Client: A tyrosine on one of the target's helices sits among several hydrophobic side chains of my binder. The target is a DUF2344 domain-containing protein from Euzebya, possibly just one domain, and the binder is a 63-residue miniprotein.

Target sequence: MRARVRFSKAGKLRYISAIDLGRVWERALRKADLPIAYSEGFSPHPKVSFGDALPLGFGSTAEFAELTFAGPIDLADMTTRINAAFPDGIDVLDAAEVEDGAPRLGKRLQASMWVLEYTTAAGVAEAVAAMPAEGPLEVERERKGRMVTADLRPPLVGIVADGATVRAIVRHPGFIPDDAGSGPAVRADDVHSVLGIEHRPTLITRAAQGLVSDDQSGIDDALRGTTTPLVPADGSPSGTATGPSVPSPAPEEPA

Starting binder: LSPKLDAILPRIVEENKKGGKAARKAVKAGFEEFRAVARAEGVSQEEIDKIEKMVKRGLAEQQ

In silico complex, binder last:
Amino acid sequence: MRARVRFSKAGKLRYISAIDLGRVWERALRKADLPIAYSEGFSPHPKVSFGDALPLGFGSTAEFAELTFAGPIDLADMTTRINAAFPDGIDVLDAAEVEDGAPRLGKRLQASMWVLEYTTAAGVAEAVAAMPAEGPLEVERERKGRMVTADLRPPLVGIVADGATVRAIVRHPGFIPDDAGSGPAVRADDVHSVLGIEHRPTLITRAAQGLVSDDQSGIDDALRGTTTPLVPADGSPSGTATGPSVPSPAPEEPA
Amino acid sequence: LSPKLDAILPRIVEENKKGGKAARKAVKAGFEEFRAVARAEGVSQEEIDKIEKMVKRGLAEQQ
């Protein structure tokens, strides 16, 4: 049985290497006594494959992996058992069986929603409002002793401020429409650099990952297709607390 | 991690991306600061070493 999971990375485990993440999963699967299938050969490994890597130091609630089990498994039981076995900072948040004929996981990982948290709201809304409406969004960064210039415009789907946070939808390389692929790949921290805010965010989190919704107002989750909107709900304790509510645009679309 | 420690590690990560001699010196100084703050907060030496080793493995992948 093949399953896909969405999992979180938080706390000190935001600094874990990709190799060590694999080892954490391997240990947790063994400790939970889960019937994971193993690769063939002299040094068999659990059949676990990961989606797009999370940059070092970032948090996430939208990391993805595909697991191959030796037989049928109850995914709710699997989730309970593996979460009890994980160290603090990694949790499976959702799981689904892979349907026959499903696209490869990587084909479903086309864009990310990044949430940048700042210590204060001061200047945040103004920085987003000051972004050019058209033309390049160039940023320079030092990398391996040389200066690199990247352009956020091609991959950027949308960006909004909400108090002391910035939310941005950024397409992954290979999923940018009408892009010849020239120039350096955009990194998630380039969103901060474009804004020109002098202090760095205290945390950058991948809050959603999947496909850009048809109206480009959100991301459809790679697992369930549930839409996470770019524009956050208002501060009302219930987006359902109004009486007969006028429906907000419903970004529910088939995955 | 405490707020003070959460402020140090991102700076180390950012300096490591730059590369070169100045960046390596800044990373080394950042770990010295991390160790000092963690000890002052009562973090055991074993836990400090574990975190530092984990972060260093992550920094190596950045390069």
């Amino acid at each position: 049985m093949r399953a896909r999971v969405r999992f979180s990375k938080a706390g000190k485990l935001r600094y874990i290497s990709a190799i060590d993440l694999g080892r954490v999963w391997e240990r947790a699967l063994r400790k939970a006594d889960l019937p994971i299938a193993y690769s063939e050969g002299f040094s068999p490994h659990p059949k676990v494959s990961f989606g797009d890597a999370l940059p070092l130091g970032f948090g996430s609630t939208a990391e993805f992996a595909e697991l191959t089990f030796a037989g049928p498994i109850d995914l709710a039981d699997m989730t309970t058992r593996i979460n009890a076995a994980f160290p603090d900072g990694i949790d499976v948040l959702d799981a689904a069986e892979v349907e026959d004929g499903a696209p490869r996981l990587g084909k479903r990982l086309q864009a990310s929603m990044w949430v940048l948290e700042y210590t204060t709201a001061a200047g945040v809304a103004e920085a987003v409002a000051a972004m050019p409406a058209e033309g390049p969004l160039e940023v320079e960064r030092e990398r391996k002793g040389r200066m690199v210039t990247a352009d956020l415009r091609p991959p950027l789907v949308g960006i909004v401020a909400d108090g002391a946070t910035v939310r941005a939808i950024v397409r992954h390389p290979g999923f940018i429409p009408d892009d010849a692929g020239s120039g350096p790949a955009v990194r998630a921290d380039d969103v901060h650099s474009v804004l020109g805010i002098e202090h760095r965010p205290t945390l950058i989190t991948r809050a959603a990952q999947g496909l850009v919704s048809d109206d480009q107002s959100g991301i459809d989750d790679a697992l369930r297709g549930t839409t996470t909107p770019l524009v956050p709900a208002d501060g009302s304790p219930s987006g359902t607390a109004t009486g007969p509510s006028v429906p907000s645009p419903a970004p529910e679309e088939p995955a | 991690l405490s707020p003070k420690l959460d402020a140090i590690l991102p700076r180390i990560v950012e300096e490591n991306k730059k590369g070169g001699k100045a960046a390596r010196k800044a990373v080394k100084a950042g770990f010295e600061e991390f160790r000092a703050v963690a000890r002052a907060e009562g973090v055991s030496q074993e836990e400090i070493d574990k975190i530092e080793k984990m972060v260093k493995r992550g920094l190596a992948e950045q390069q």

Consultant: That is the target's Tyr15, contacted by Leu9 and Val13 on the binder's first helix and Met54 and Val55 on its third. All the structures and binding effects we discuss are computed predictions rather than laboratory measurements.

Client: Consider Gly19Leu in the binder. Does it raise, lower or preserve binding?

Consultant: It lowers predicted binding sharply. This loop glycine only grazes the target's Lys144. Leucine packs against it, but the binder's neighboring Lys18 loses its contact with the target's Glu142 and its backbone hydrogen bonds to Lys144 and Gly145. The loop may need a shape that glycine adopts more easily.

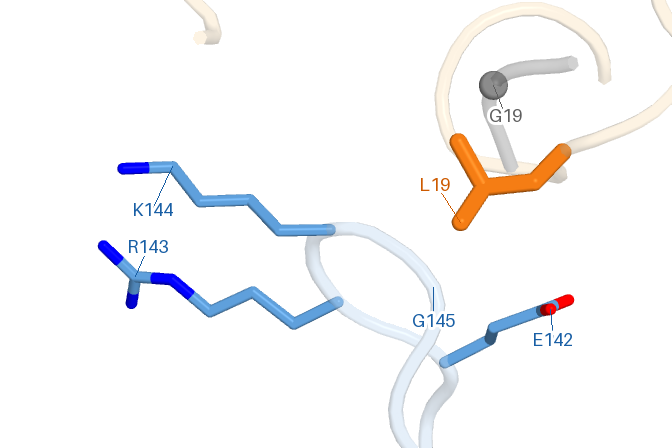
Gly19Leu near the target's Glu142, Arg143, Lys144 and Gly145, with the old side chain gray, the new one orange and target residues blue. The close-ups each come from a single predicted structure, whose polar contacts are dashed; the text counts only contacts that most of the models share.

Client: Verdict on Arg57Tyr?

Consultant: Detrimental, by prediction. On the binder's third helix, Arg57 packs against the target's Asp20 and forms a salt bridge with it. Uncharged tyrosine hardly reaches Asp20 or Ser17, so the missing charge pair is a likely cause. The binder's Ile51 also loses contact with the target's Lys12.

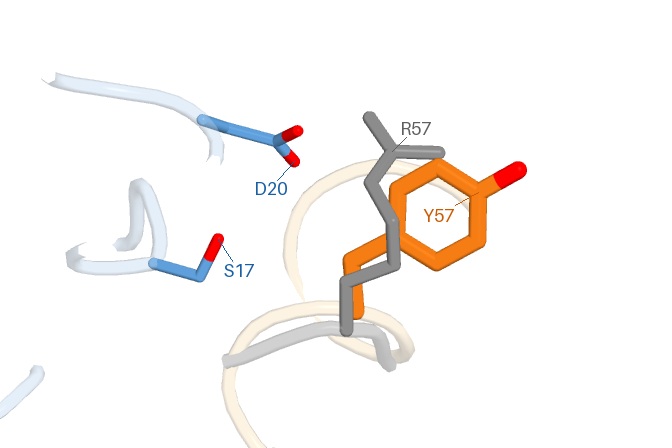
Arg57Tyr beside the target's Ser17 and Asp20.

Client: Is Gly58Gln tolerated without loss of affinity?

Consultant: No, predicted affinity falls steeply. This third-helix glycine lies just against the target's Tyr15, Ser17 and Leu56. With glutamine there is no reliable placement of the binder, so I can only infer that a long side chain has no room.

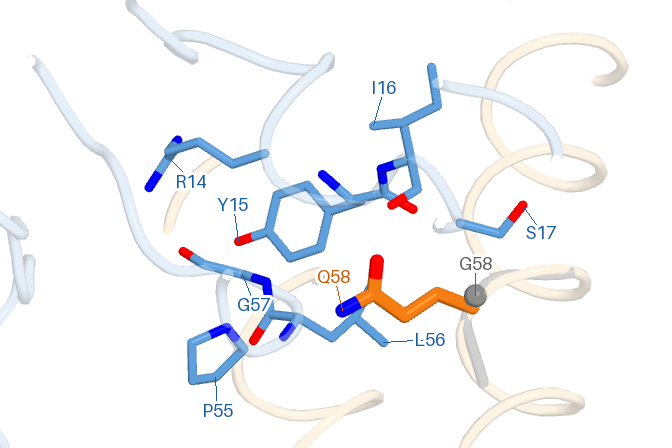
Gly58Gln laid onto the earlier design's pose, near the target's Tyr15, Ile16, Ser17 and Leu56.

Client: Does Ile51Phe make the association less stable?

Consultant: No, the modelled association becomes more stable. Isoleucine on the third helix touches the target's Lys12, while phenylalanine reaches Tyr15 as well. That extra aromatic packing seems to outweigh losing the contacts that the binder's Glu47 and Met54 make with Lys12, including Glu47's salt bridge. This becomes the best design so far.

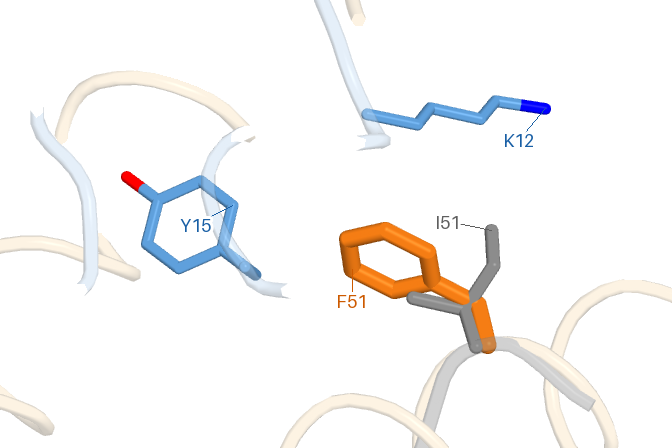
Ile51Phe with the target's Lys12 and Tyr15.

Client: With Phe51 in place, does Glu61Asn raise, lower or preserve binding?

Consultant: It lowers predicted binding. Near the end of the third helix, Glu61 rests on the target's Ser17 and Ala18 and hydrogen-bonds to the backbone of Ala18 and Ile19. A carboxylate suits exposed backbone NH groups, and the shorter, neutral asparagine keeps only the Ser17 contact. The binder's Gln62 also loses a backbone hydrogen bond to the target's Arg143.

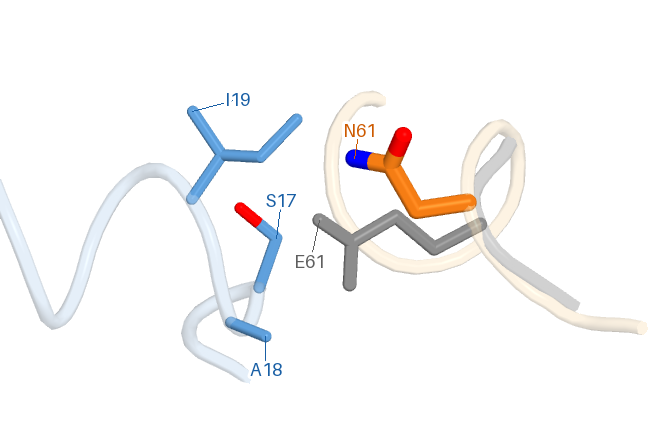
Glu61Asn by the target's Ser17, Ala18 and Ile19.

Client: Verdict on Glu61Arg?

Consultant: Strongly detrimental in the prediction. Arginine touches the target's Ser17 and Ile19, but it cannot accept hydrogen bonds from their stretch of backbone, which suggests length alone is not enough. The binder's Met54 also shifts from the target's Tyr15 to Lys12, and the Gln62 bond goes again.

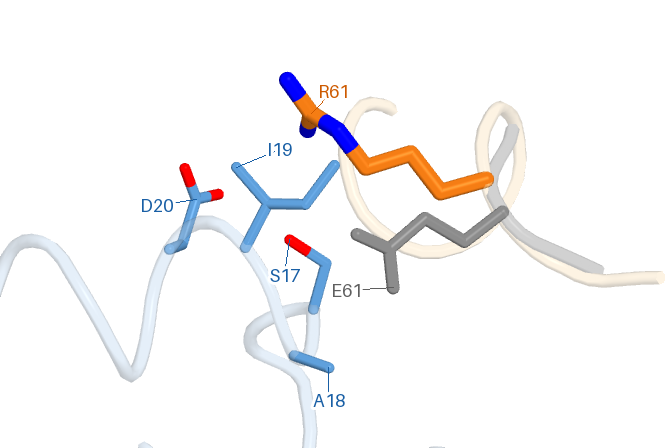
Glu61Arg by the target's Ser17, Ala18, Ile19 and Asp20.

Client: Is Leu9Ile tolerated without loss of affinity?

Consultant: No, much of the predicted affinity is lost. Both side chains pack from the first helix onto the target's Tyr15, so the contacts don't explain it. Isoleucine branches closer to the backbone, which might suit the helix or the local fit less well.

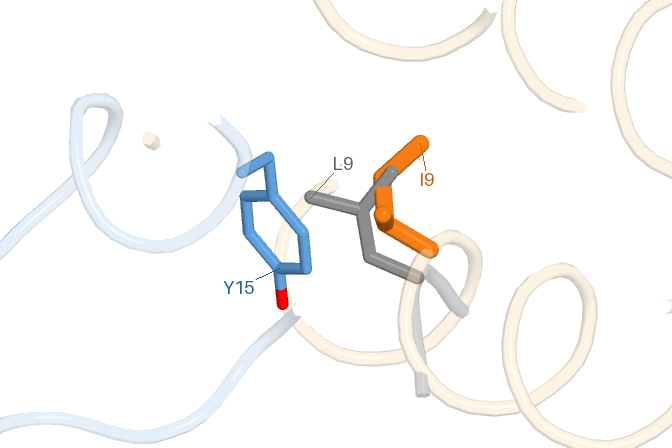
Leu9Ile against the target's Tyr15.

Client: Does Val55Glu make the association less stable?

Consultant: Yes, far less stable, as modelled. Valine packs on the target's Tyr15, whereas the glutamate variant has no dependable bound arrangement. Burying a charge in this hydrophobic patch is probably costly.

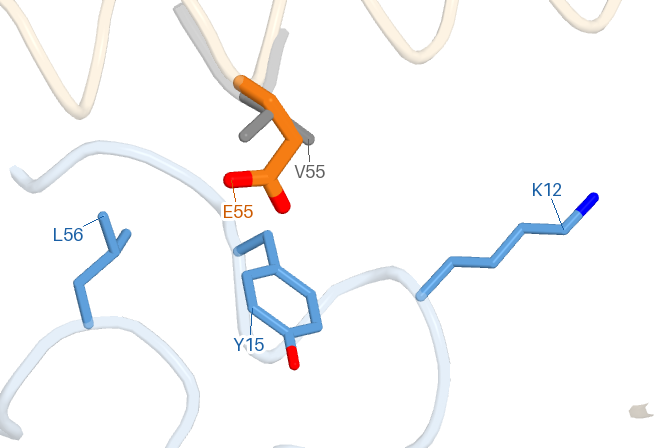
Val55Glu laid onto the earlier design's pose, near the target's Lys12, Tyr15 and Leu56.

Client: Consider Pro10Asp. What happens to binding?

Consultant: Predicted binding rises. Proline, within the first helix, only brushes the target's Tyr15. Aspartate packs against the target's Arg200 and forms a salt bridge, and the binder's Asp6 gains a hydrogen bond to Tyr15, although Gln62 loses its bond to Arg143. Removing proline may also steady the helix. The best design so far now carries Asp10 and Phe51.

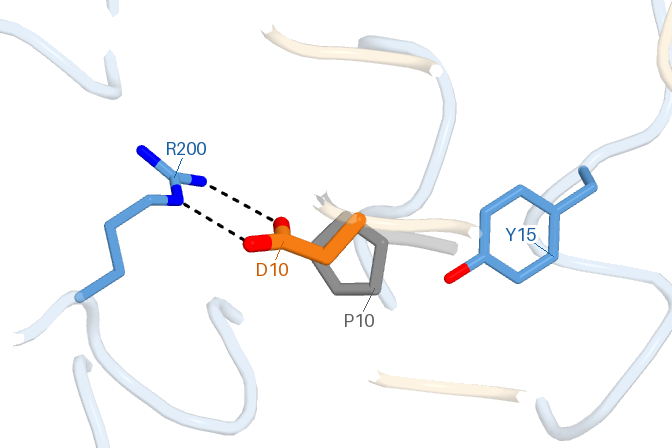
Pro10Asp with the target's Tyr15 and Arg200.

Client: Verdict on Met54Tyr together with Glu61His?

Consultant: Detrimental, as computed. Methionine packs on the target's Tyr15 and Ile16, while tyrosine trades Tyr15 for Asp20. Histidine touches Ile19 without glutamate's backbone bonds. The binder's Lys18 and Arg57 lose contacts too, and either change could be responsible.

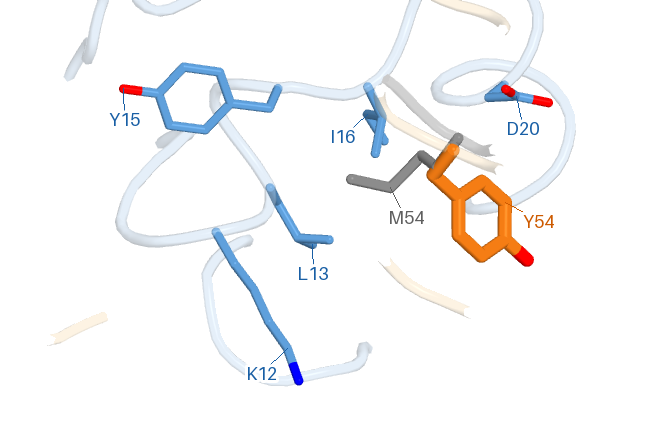
Met54Tyr near the target's Lys12, Tyr15, Ile16 and Asp20.

Client: Are Lys18Ala and Glu61Tyr tolerated together?

Consultant: No, predicted affinity drops a long way. Alanine, at the end of the first helix, still touches the target's Glu142, but the backbone bonds to Lys144 and Gly145 disappear. Tyrosine lies on the target's Ile19 without glutamate's hydrogen bonds. Packing on the target's Arg200 and Tyr15 also thins, so the damage looks widespread and I can't assign it to one change.

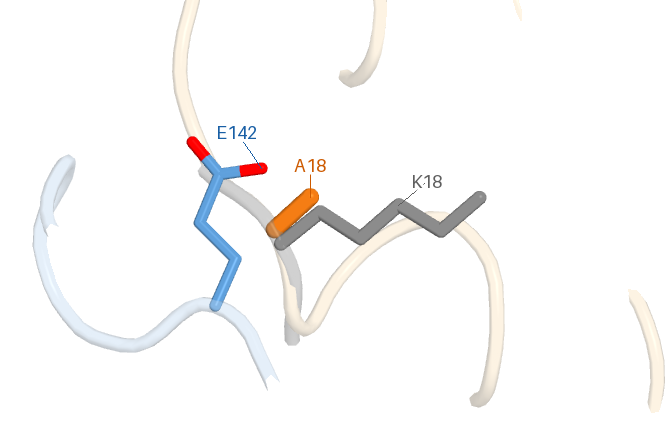
Lys18Ala beside the target's Glu142.

Client: Does pairing Lys18Ala with Gly58Ala make the association less stable?

Consultant: Yes, it is predicted to be less stable. Here the binder's Ala18 keeps the Glu142 contact and the backbone bonds, so those don't require lysine. Ala58 packs on the target's Ile16, Ser17 and Leu56, yet the binder's Asp10, Met54 and Arg57 lose their packing on Arg200, Tyr15 and Asp20, respectively. Even a methyl group may wedge the helix away, though losing lysine could also matter.

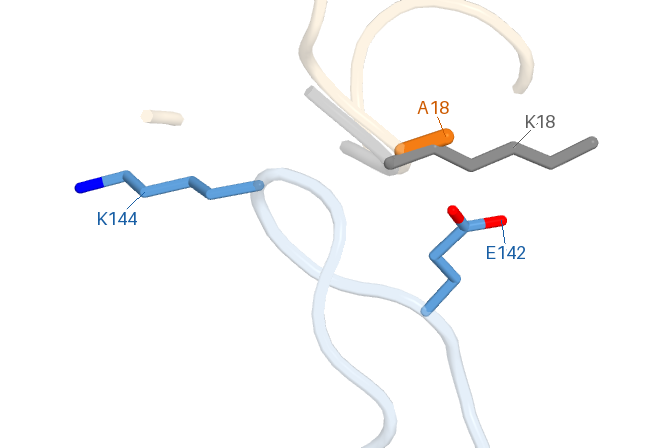
Lys18Ala with the target's Glu142 and Lys144.

Client: Consider Phe51Glu with Glu61Met. Do they raise, lower or preserve binding?

Consultant: They lower predicted binding greatly, and the binder's position becomes uncertain. One change replaces the ring against the target's Lys12 with a charge, and the other removes the carboxylate that bonds to the backbone of Ala18 and Ile19. Both are plausible causes.

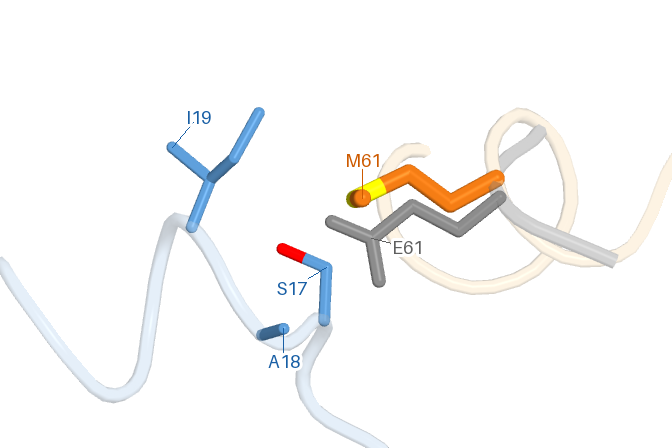
Glu61Met near the target's Ser17, Ala18 and Ile19.

Client: Verdict on Asp10Gln with Val55Leu?

Consultant: Beneficial, by prediction. Glutamine gives up the salt bridge to the target's Arg200 but hydrogen-bonds to Tyr15 and the backbone of Gly57. Leucine packs on Tyr15 as valine does, perhaps more fully. Neither change can take the credit alone, but the salt bridge at position 10 is evidently dispensable. The best design so far now has Gln10, Phe51 and Leu55.

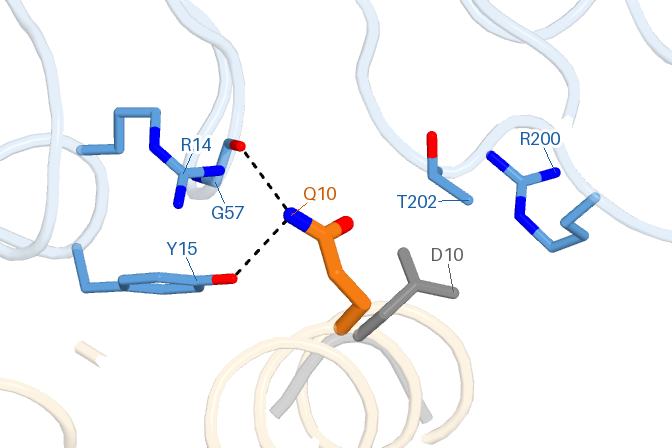
Asp10Gln among the target's Arg14, Tyr15, Gly57, Arg200 and Thr202.

Client: Is Arg57Glu tolerated without loss of affinity?

Consultant: No, predicted affinity declines. The change relieves the binder's arginine of a like-charged neighbor, the target's Arg23, but swaps the Asp20 salt bridge for adjacent negative charges. The binder's Lys18 also loses its bond to the target's Gly145. Together with the tyrosine variant, this suggests that Asp20 wants a positive partner.

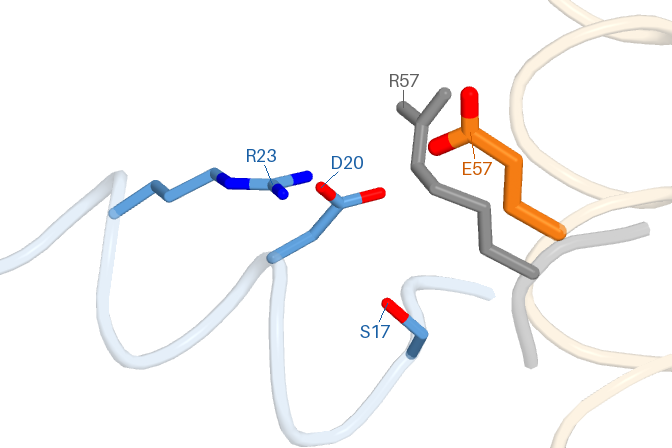
Arg57Glu with the target's Ser17, Asp20 and Arg23.

Client: Do Lys18Glu and Glu61Trp make the association less stable?

Consultant: Yes, the computed association weakens. The binder's Glu18 scarcely meets the target's Glu142, possibly through repulsion, and the backbone bonds to Lys144 and Gly145 vanish. Tryptophan packs on the target's Ile19 without glutamate's hydrogen bonds, and the binder's Arg57 stops packing on Asp20. I can't separate the two changes.

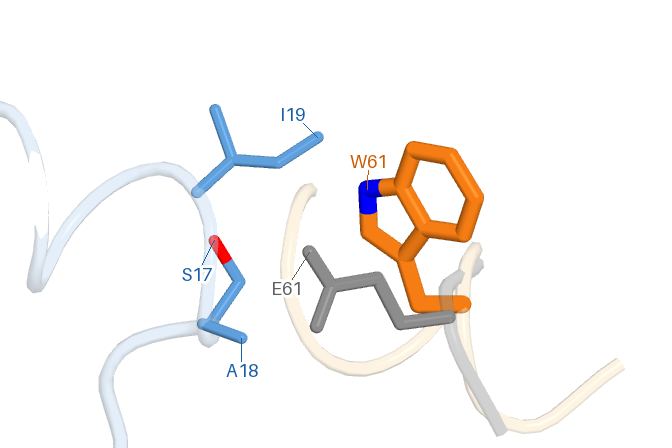
Glu61Trp by the target's Ser17, Ala18 and Ile19.

Client: Consider Gln10Pro with Lys17Glu. What happens to binding?

Consultant: Predicted binding falls. Proline loses glutamine's bonds to the target's Tyr15 and Gly57, and the binder's Asp6 loses its Tyr15 bond. On the same helix, Lys17 pairs with the target's Asp189. Glutamate instead pairs with Arg187 and makes a backbone bond to Lys144, but sits near Asp189's negative charge. Those gains, and extra contacts from the binder's Glu61, apparently fail to compensate. Either change may contribute.

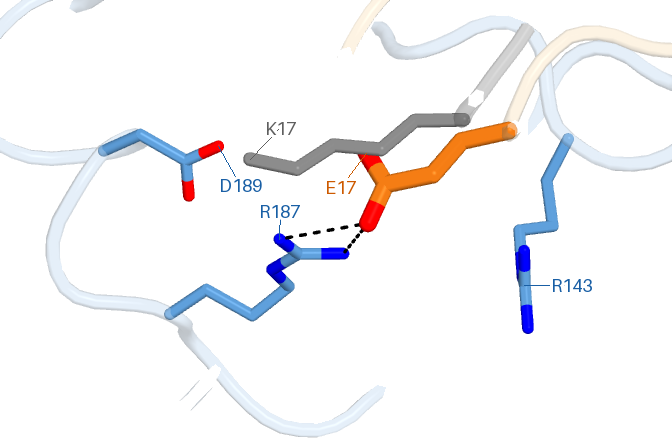
Lys17Glu near the target's Arg143, Arg187 and Asp189.

Client: Which design comes out best overall?

Consultant: The one carrying Pro10Gln, Ile51Phe and Val55Leu. It is predicted to bind far better than the starting design, and its interface is modelled with confidence.

Final binder: LSPKLDAILQRIVEENKKGGKAARKAVKAGFEEFRAVARAEGVSQEEIDKFEKMLKRGLAEQQ

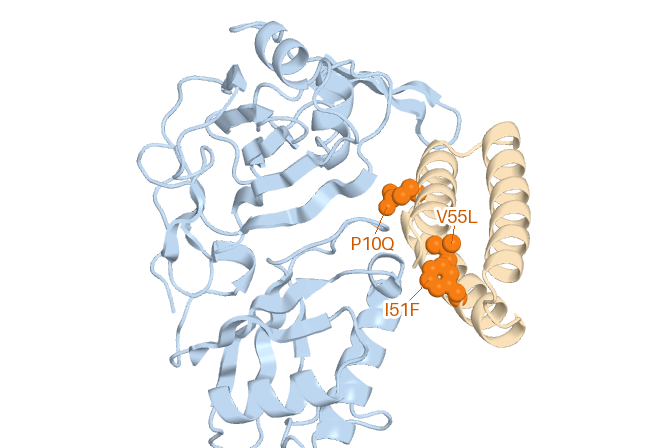
The final complex, with the target pale blue, the binder pale orange and side chains that differ from the start as orange spheres.

Client: So what does this target want from a binder?

Consultant: The predictions favor a hydrophobic cradle for the target's Tyr15, built from the binder's Leu9, Val13, Phe51, Met54 and Leu55, with Asp6 and Gln10 adding hydrogen bonds. At the edges, they favor the binder's Glu61 against the backbone of the target's Ala18 and Ile19, and Arg57 opposite Asp20. The best design also pairs its Asp6, Glu14 and Lys17 with the target's Arg14, Arg200 and Asp189, and bonds the backbone of its Lys18 to the target's Lys144 and Gly145.

They favor keeping glycine at binder positions 19 and 58. They disfavor isoleucine at 9, proline at 10, a negative charge at 55 or 57, and giving up the carboxylate at 61.